The target was a DUF6514 family protein from Eubacteriales, possibly a single domain of it, and the binder was a nanobody (VHH).

Target sequence: MIRYRAEKRTFQAENATPYESYCLSCERNGTLILQIADLSFSGPSVEQLAEQCNRLGLSPLHLRDVAEDFLAQGLSDGTPL

Starting nanobody: QVQLVESGGGPVEAGGSLRLSCAASGRSFLLYPYAWFRQAPGKEREFLSVLPPGRETPSIADSVKGRFTMSRDPAKITVYLQMNGLKPEDTAVYYCAAQPIENLGVRIRASDMDDWGQGTQVTVSS

Predicted starting complex, target first:
């Protein structure tokens, strides 16, 4: 079973302040198989995207396209991601 | 994979400013976290900043916080490093780097980057 979820993770670059961001994770039978990391600061936005991916039965092969559309939509209408 | 080309380096007087550009090409510009590193003679590459997808506010290394910032222009498929208050200690080769964000770990280190530019020299005179 393919499931998508929003996941908050802490990101750390060497000698910089850590920051938190939301990732879009794809799981098969409870095992993470693919993740678009560091997608947005907005948990609700990534949660809504994950929910949409689940409702549509999105194939993991299309995850990059969906993430790109999400990012492009945020940039074109000025919404901070 | 993404191809990266840095430009805008050169000599500059202490206290001056420079803006470096990193022109990107290839698929999925929006999905890549882009980062700036530098390498001074005899030193290891040093992380400076990262601007993840969808961000307008970069994460900046403590050593340059307040002086350096990073931005992007998706229309030009380009990321920038704005350097202000330059010091002789900032003399280095500056590199732009990228890593696909699929299945990425949460660490942002030089060893985790897949794609690098060729570098641009910045020389700060006293």
């Amino acid at each position: 079973m393919i499931r998508y979820r929003a996941e908050k993770r802490t990101f750390q670059a060497e000698n910089a302040t850590p920051y938190e961001s939301y990732c879009l994770s794809c799981e098969r039978n409870g095992t993470l198989i693919l993740q678009i990391a560091d997608l947005s600061f907005s948990g609700p936005s990534v949660e809504q995207l994950a929910e949409q991916c689940n409702r549509l039965g999105l194939s993991p092969l299309h995850l990059r396209d969906v993430a790109e559309d999400f990012l492009a939509q945020g940039l074109s209408d000025g919404t901070p991601l | 994979q993404v191809q990266l080309v840095e430009s805008g380096g050169g000599p500059v007087e202490a206290g001056g400013s420079l803006r470096l550009s990193c022109a990107a090409s290839g698929r999925s510009f929006l999905l890549y976290p882009y980062a700036w590193f530098r390498q001074a003679p005899g030193k290891e590459r040093e992380f400076l900043s990262v601007l993840p997808p969808g961000r307008e506010t970069p994460s900046i290394a403590d050593s340059v916080k307040g002086r350096f910032t990073m931005s992007r222009d998706p229309a030009k498929i380009t990321v920038y490093l704005q350097m202000n208050g330059l010091k002789p200690e900032d003399t280095a080769v500056y590199y732009c780097a990228a890593q696909p964000i699929e299945n990425l770990g949460v660490r942002i280190r030089a060893s985790d980057m897949d794609d690098w530019g060729q570098g641009t020299q910045v020389t700060v005179s006293s």

The site took in a helical stretch of the target from Arg64 to Leu75, strand residues including Arg9, Phe11, Tyr19, Gln35 and Ile36, and loops around Gln12 to Ala16 and Ala37 to Phe41. Nothing was measured at the bench: every structure was predicted, and every effect was judged from the computed interface.

Numbering ran sequentially along each chain, without an antibody scheme. All edits were in the nanobody's binding loops (CDRs), and all contact partners named below were target residues. Each mutant was built on, and compared with, the best design so far, called the template.

## Mutant 1: CDR2 and CDR3

The first mutant changed Pro53 to Val and Arg55 to Gln in CDR2, and Asn103 to Leu and Ile108 to Asp in CDR3. The starting design had no reliable placement on the target, so the old residues had no assignable partners. The mutant ranked worse. It too lacked a dependable pose, leaving no contacts to explain the difference, and the starting design remained the template.

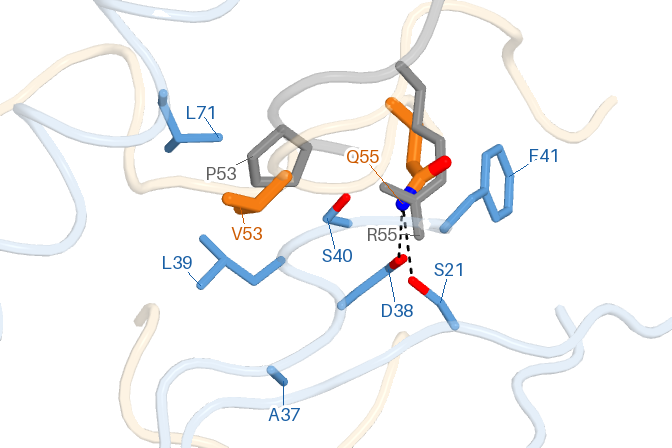
Arg55 to Gln and Pro53 to Val near target Asp38, Phe41 and Leu71, with old side chains gray, new ones orange and target residues blue. Only one of the repeated predictions is pictured each time, with dashes for its possible hydrogen bonds; the description keeps to bonds found in a majority of the models.

## Mutant 2: CDR1 and CDR3

Ser28 to Thr in CDR1 was combined with Ile101 to Pro and Arg109 to Ser in CDR3, again at positions without known partners. Predicted binding was stronger, and a defined complex emerged. Thr28 rested against target Glu68, and Ser109 grazed Glu14. Pro101 packed against Arg64 and formed a main-chain hydrogen bond with Ala37. Proline may have steadied CDR3, although the three effects could not be separated. This mutant became the template.

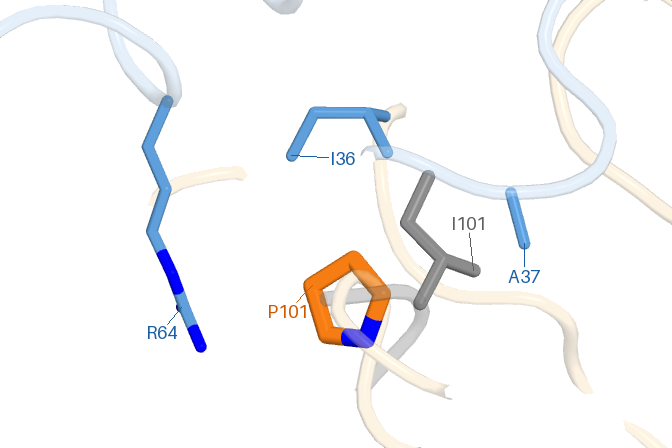
Ile101 to Pro beside target Ile36, Ala37 and Arg64.

## Mutant 3: positions 31, 53 and 106

The edits were Leu31 to Phe, Pro53 to Asp and Val106 to Leu. Leu31 had nestled among target Ile36, Arg64, Ala67 and Leu71, its backbone hydrogen-bonded to Glu68. Pro53 had touched Leu71, while Val106 lay along Arg9, Thr10 and Phe11 and paired its backbone with Gln12. The combination was predicted to diminish binding sharply, and the pose became uncertain. Crowding by the larger side chains, or a charge beside nonpolar Leu71, could have been responsible.

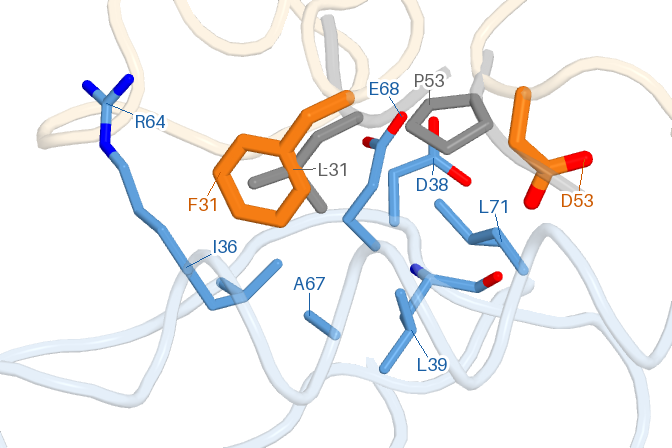
Leu31 to Phe and Pro53 to Asp near target Ile36, Ala67 and Leu71, with the two designs superposed.

## Mutant 4: all three loops

This mutant carried Tyr32 to Lys, Ser59 to Arg, Asn103 to Pro and Ile108 to Val. Tyr32 had hydrogen-bonded to target Arg64, Ser59 had packed against Tyr19, and Asn103 had brushed Gln35 and Ala37. Ile108 had contacted Ala13 and made main-chain hydrogen bonds with Gln12 and Glu14. By the model, the mutant was far less likely to bind, and it had no settled position. A lysine near positively charged Arg64 was one plausible cause among the four edits.

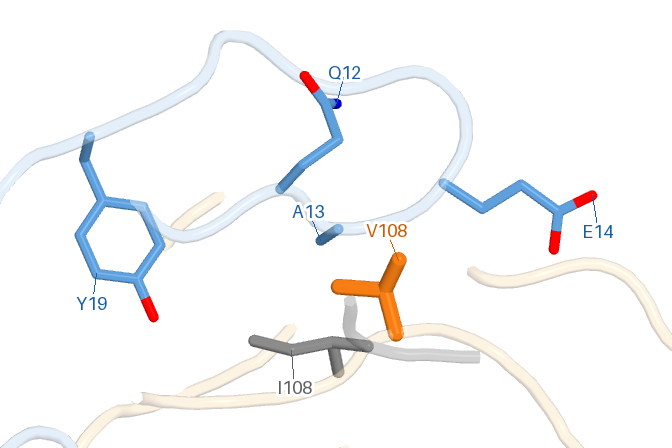
Ile108 to Val beside target Gln12, Ala13 and Glu14, with the two designs superposed.

## Mutant 5: position 31

Leu31 to Arg altered only the CDR1 residue seated among target Ile36, Arg64, Ala67 and Leu71. Predicted binding was much weaker, and no new contacts could be trusted. Arginine probably fitted poorly in a largely nonpolar hollow that already had a positive charge at its rim. A preference for a compact aliphatic side chain would also fit the earlier phenylalanine result.

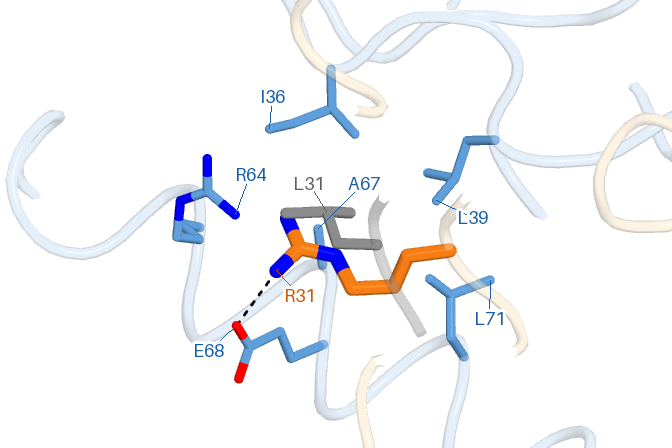
Leu31 to Arg among target Ile36, Arg64, Ala67 and Leu71.

## Mutant 6: positions 32, 56 and 105

Tyr32 to Phe removed the hydroxyl from a residue that hydrogen-bonded to target Arg64. With it came Glu56 to Ile, at a CDR2 position with no consistent partner, and Gly105 to Met, where CDR3 skimmed Arg9 and Phe11. The set was expected to reduce affinity, and it gave no reliable complex. The missing hydroxyl may have mattered, but so may the loss of glycine's flexibility.

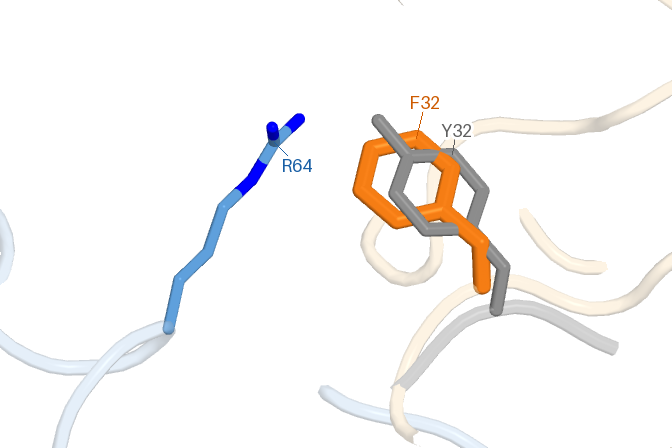
Tyr32 to Phe beside target Arg64.

## Mutant 7: position 32

Tyr32 to Asp, made alone, offered target Arg64 a negative charge in place of its hydrogen-bonding partner. The mutant ranked worse and could not be placed with confidence. Opposite charge was evidently not enough, perhaps because aspartate was too short to reach. Tyrosine's combination of ring and distant hydroxyl, which lysine and phenylalanine also lacked, seemed to suit this position.

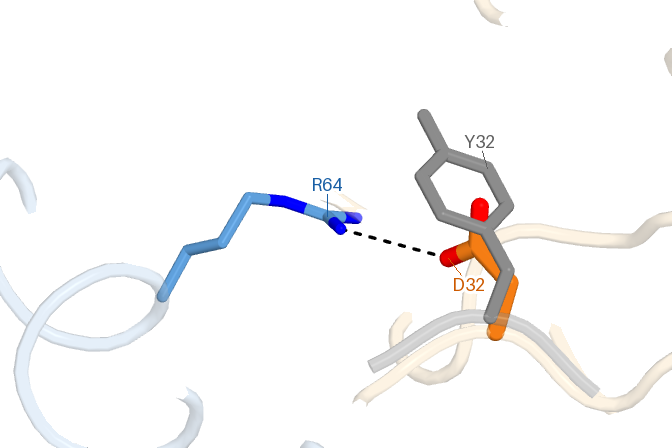
Tyr32 to Asp beside target Arg64.

## Mutant 8: positions 30, 56, 102 and 106

Leu30 to Arg was joined by Glu56 to Gln, Glu102 to Gln and Val106 to Ile. Leu30 had covered target Glu68, Leu71, Ala72 and Leu75, with a backbone hydrogen bond to Glu68. Glu102 had packed against Leu34 and Arg64 and formed a salt bridge with the latter. Val106 had lined Arg9 to Gln12, and Glu56 had no regular partner. Expected affinity fell steeply, and the pose was no longer defined. Putting arginine on the helix's greasy face was a likely cost, though not an isolated one.

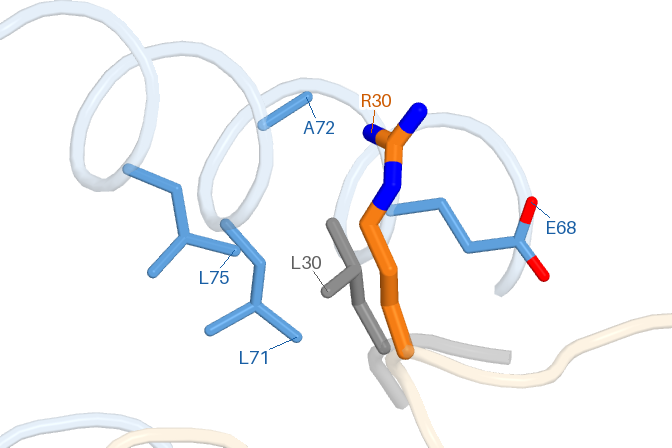
Leu30 to Arg against target Glu68, Leu71, Ala72 and Leu75.

## Mutant 9: positions 53, 101 and 104

The edits were Pro53 to Met, Pro101 to Glu and Leu104 to Glu. The prolines had touched target Leu71 and Arg64, respectively, and Pro101 also shared a main-chain bond with Ala37. Leu104 had packed against Gln35, its backbone bonded to Arg9. This mutant ranked far worse, without a trustworthy pose. Removing two prolines may have loosened the loops, and the added acids may have repelled nearby acidic groups.

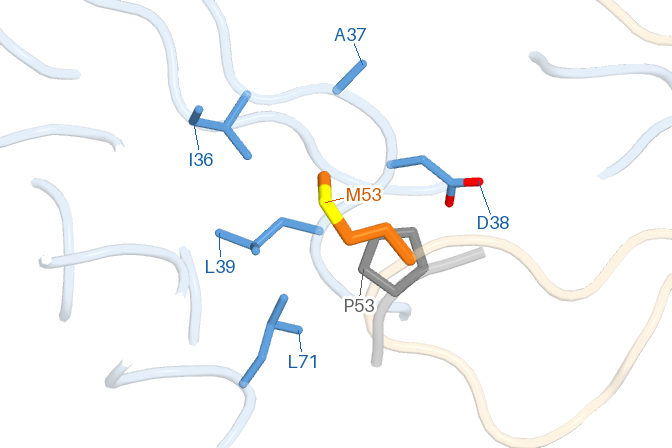
Pro53 to Met near target Ile36, Leu39 and Leu71.

## Mutant 10: position 102

Glu102 to Arg reversed the charge of the CDR3 residue that touched target Leu34 and formed a salt bridge with Arg64. This single edit was predicted to diminish binding greatly, and the placement became unreliable. The likeliest explanation was that a bulky positive side chain was repelled by Arg64, a greater penalty than simply giving up the salt bridge.

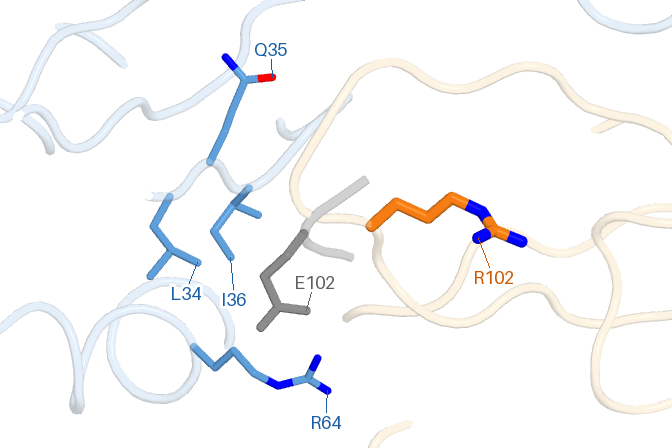
Glu102 to Arg near target Leu34, Gln35 and Arg64.

## Mutant 11: CDR1 and CDR2

Tyr32 to Trp, Pro52 to Tyr and Pro53 to Ala were made together. Tyr32 had bonded to target Arg64, Pro52 had rested on Tyr19 and Asp38, and Pro53 on Leu71. Predicted binding was weaker, with no clear arrangement of the two proteins. Tryptophan could not supply tyrosine's hydroxyl, and replacing both prolines may have reshaped CDR2, so the cause remained open.

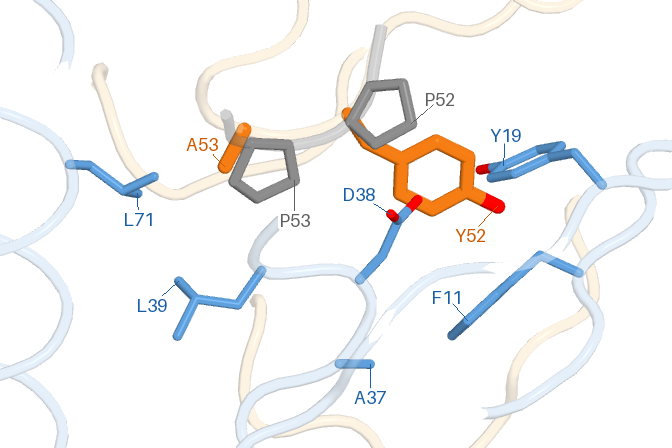
Pro52 to Tyr and Pro53 to Ala near target Tyr19, Asp38 and Leu71.

## Mutant 12: position 28

Thr28 to Ser restored the starting residue at a CDR1 position that packed against target Glu68. The edit was expected to enhance affinity. Ser28 kept the packing and hydrogen-bonded to Glu68 through both side chain and backbone, perhaps because shedding a methyl group allowed a closer approach. Elsewhere, binder Leu30 lost Glu68, and Leu31 traded Ile36 for Glu68. Asn103 gained a main-chain bond with target Gln35, and Leu104 reached target Leu32. The gain in mutant 2 therefore probably came from its CDR3 edits. The serine mutant became the template.

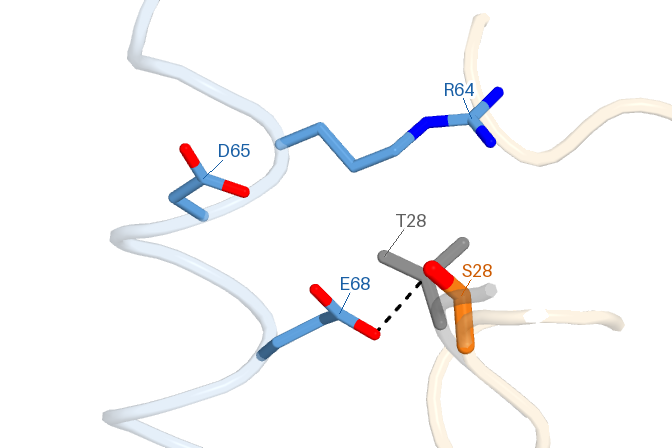
Thr28 to Ser beside target Arg64, Asp65 and Glu68.

## Mutant 13: position 107

Arg107 to Pro changed a CDR3 residue that had only glanced off target Gln12. The model made this mutant far less likely to bind and found no firm pose. So faint a contact did not explain the loss. Proline lacks an amide hydrogen and restricts the backbone, so it may have disturbed the adjacent main-chain pairing with Gln12 and Glu14.

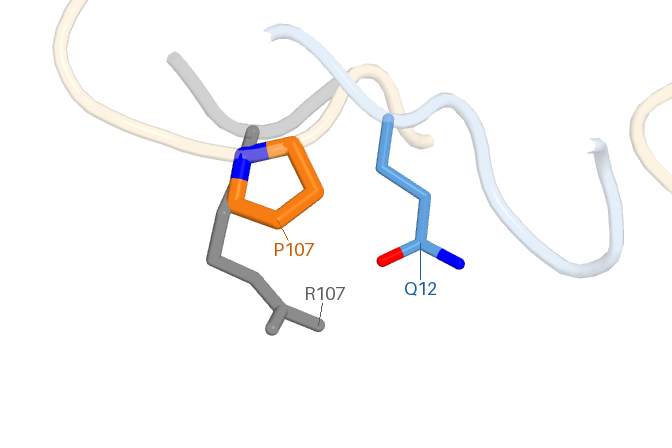
Arg107 to Pro beside target Gln12.

## Mutant 14: position 108

Ile108 to Gly removed a side chain that packed against target Ala13, at a residue whose backbone bonded to Gln12 and Glu14. Predicted binding was stronger, although Gly108 only brushed Glu14. In CDR1, the backbones of Phe29 and Leu30 gained hydrogen bonds to target Glu68, and Leu30 packed against it again, while Ser28 lost its side-chain bond. Binder Phe47 left Ala13, and Pro52 left Asp38. Glycine may have freed CDR3 and let the whole nanobody reseat, which the similarly branched valine would hardly have done. This became the template.

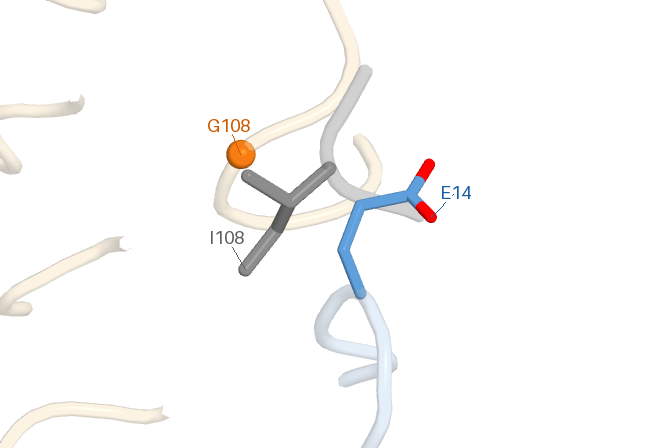
Ile108 to Gly beside target Glu14, with the two designs superposed.

## Mutant 15: positions 27, 55, 101 and 102

The edits were Arg27 to Glu, Arg55 to Met, Pro101 to Thr and Glu102 to Asp. Three of the old residues had formed salt bridges: Arg27 with target Asp65, Arg55 with Asp38, and Glu102 with Arg64. Arg55 had also bonded to Ser21 and touched Phe41, Glu102's backbone had bonded to Gln35, and Pro101 had contacted Ala37 and Arg64.

Together the edits were predicted to boost binding, though all three bridges disappeared. Met55 packed against target Tyr19 and Phe41, and Thr101 kept proline's contacts while adding a hydrogen bond to Arg64. Asp102 merely grazed Gln35 and Ala37, Glu27 sat near like-charged Asp65, and binder Leu104 left Gln35. The aromatic packing and new hydrogen bond may have outweighed these costs, but no edit was tested alone. All four entered the template.

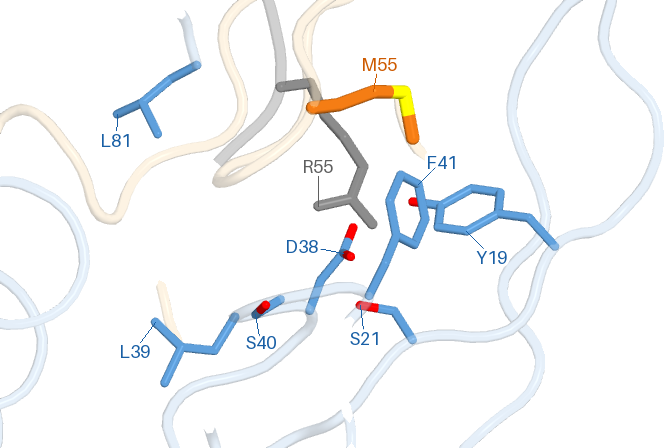
Arg55 to Met near target Tyr19, Ser21, Asp38 and Phe41.

## Mutant 16: positions 59, 108 and 109

Ser59 to Asp was combined with Gly108 to Leu and Ser109 to Leu. Ser59 had hydrogen-bonded to the backbone of target Glu14 and Asn15, and the two CDR3 residues had lightly touched Glu14. The mutant ranked much worse, with no dependable pose, and was set aside. Aspartate would have brought a negative charge close to Glu14, and the leucines may have crowded the same loop.

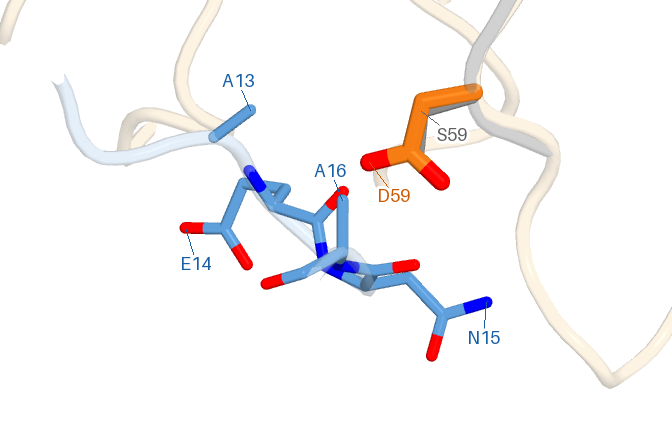
Ser59 to Asp beside target Glu14 and Asn15, with the two designs superposed.

## The resulting design

Mutant 15 was the best overall, ranking far above the start with a confidently predicted interface. It carried Arg27 to Glu, Arg55 to Met, Ile101 to Thr, Glu102 to Asp, Ile108 to Gly and Arg109 to Ser.

Final nanobody: QVQLVESGGGPVEAGGSLRLSCAASGESFLLYPYAWFRQAPGKEREFLSVLPPGMETPSIADSVKGRFTMSRDPAKITVYLQMNGLKPEDTAVYYCAAQPTDNLGVRGSASDMDDWGQGTQVTVSS

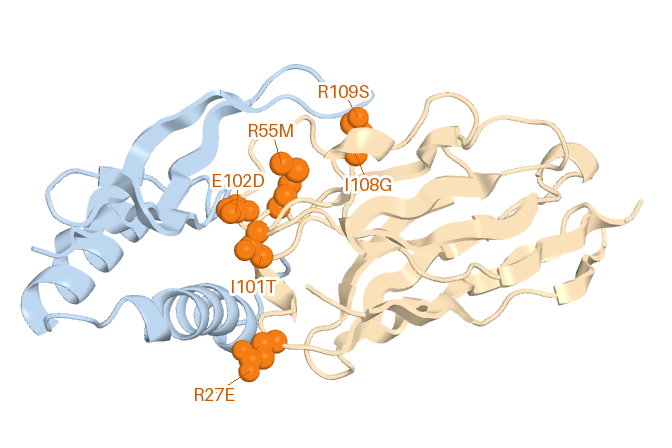
The final complex, with the target pale blue, the binder pale orange and side chains differing from the start as orange spheres.

## What the target asked of a binder

Along the target helix, the predictions favored aliphatic side chains at binder positions 30 and 31, where two leucines covered a patch formed by Ile36, Ala67, Leu71, Ala72 and Leu75. A small serine at 28 went with backbone hydrogen bonds from positions 28 to 30 to target Glu68. Target Arg64 was met by neutral hydroxyl-bearing residues: Ser28, Tyr32 and Thr101.

Across the site, the predictions favored nonpolar packing and main-chain pairing. Binder Met55 lay on target Tyr19 and Phe41, Leu104 on Arg9 and Phe11, and Val106 on Gln12 to Glu14. Arg107, once marginal, paired its backbone with Gln12 and Glu14, packed against Phe11, Ala13 and Tyr19, and formed a salt bridge with Asp38, next to a flexible Gly108. Ser59 and framework residues Phe47, Ile60 and Asp62 held target Glu14 and Asn15.

Single edits argued against arginine at 31 or 102, aspartate at 32 and proline at 107. Combined edits suggested, less firmly, avoiding charge at 30 or 59 and bulk at 108 and 109. Individual salt bridges appeared negotiable when packing and hydrogen bonding improved.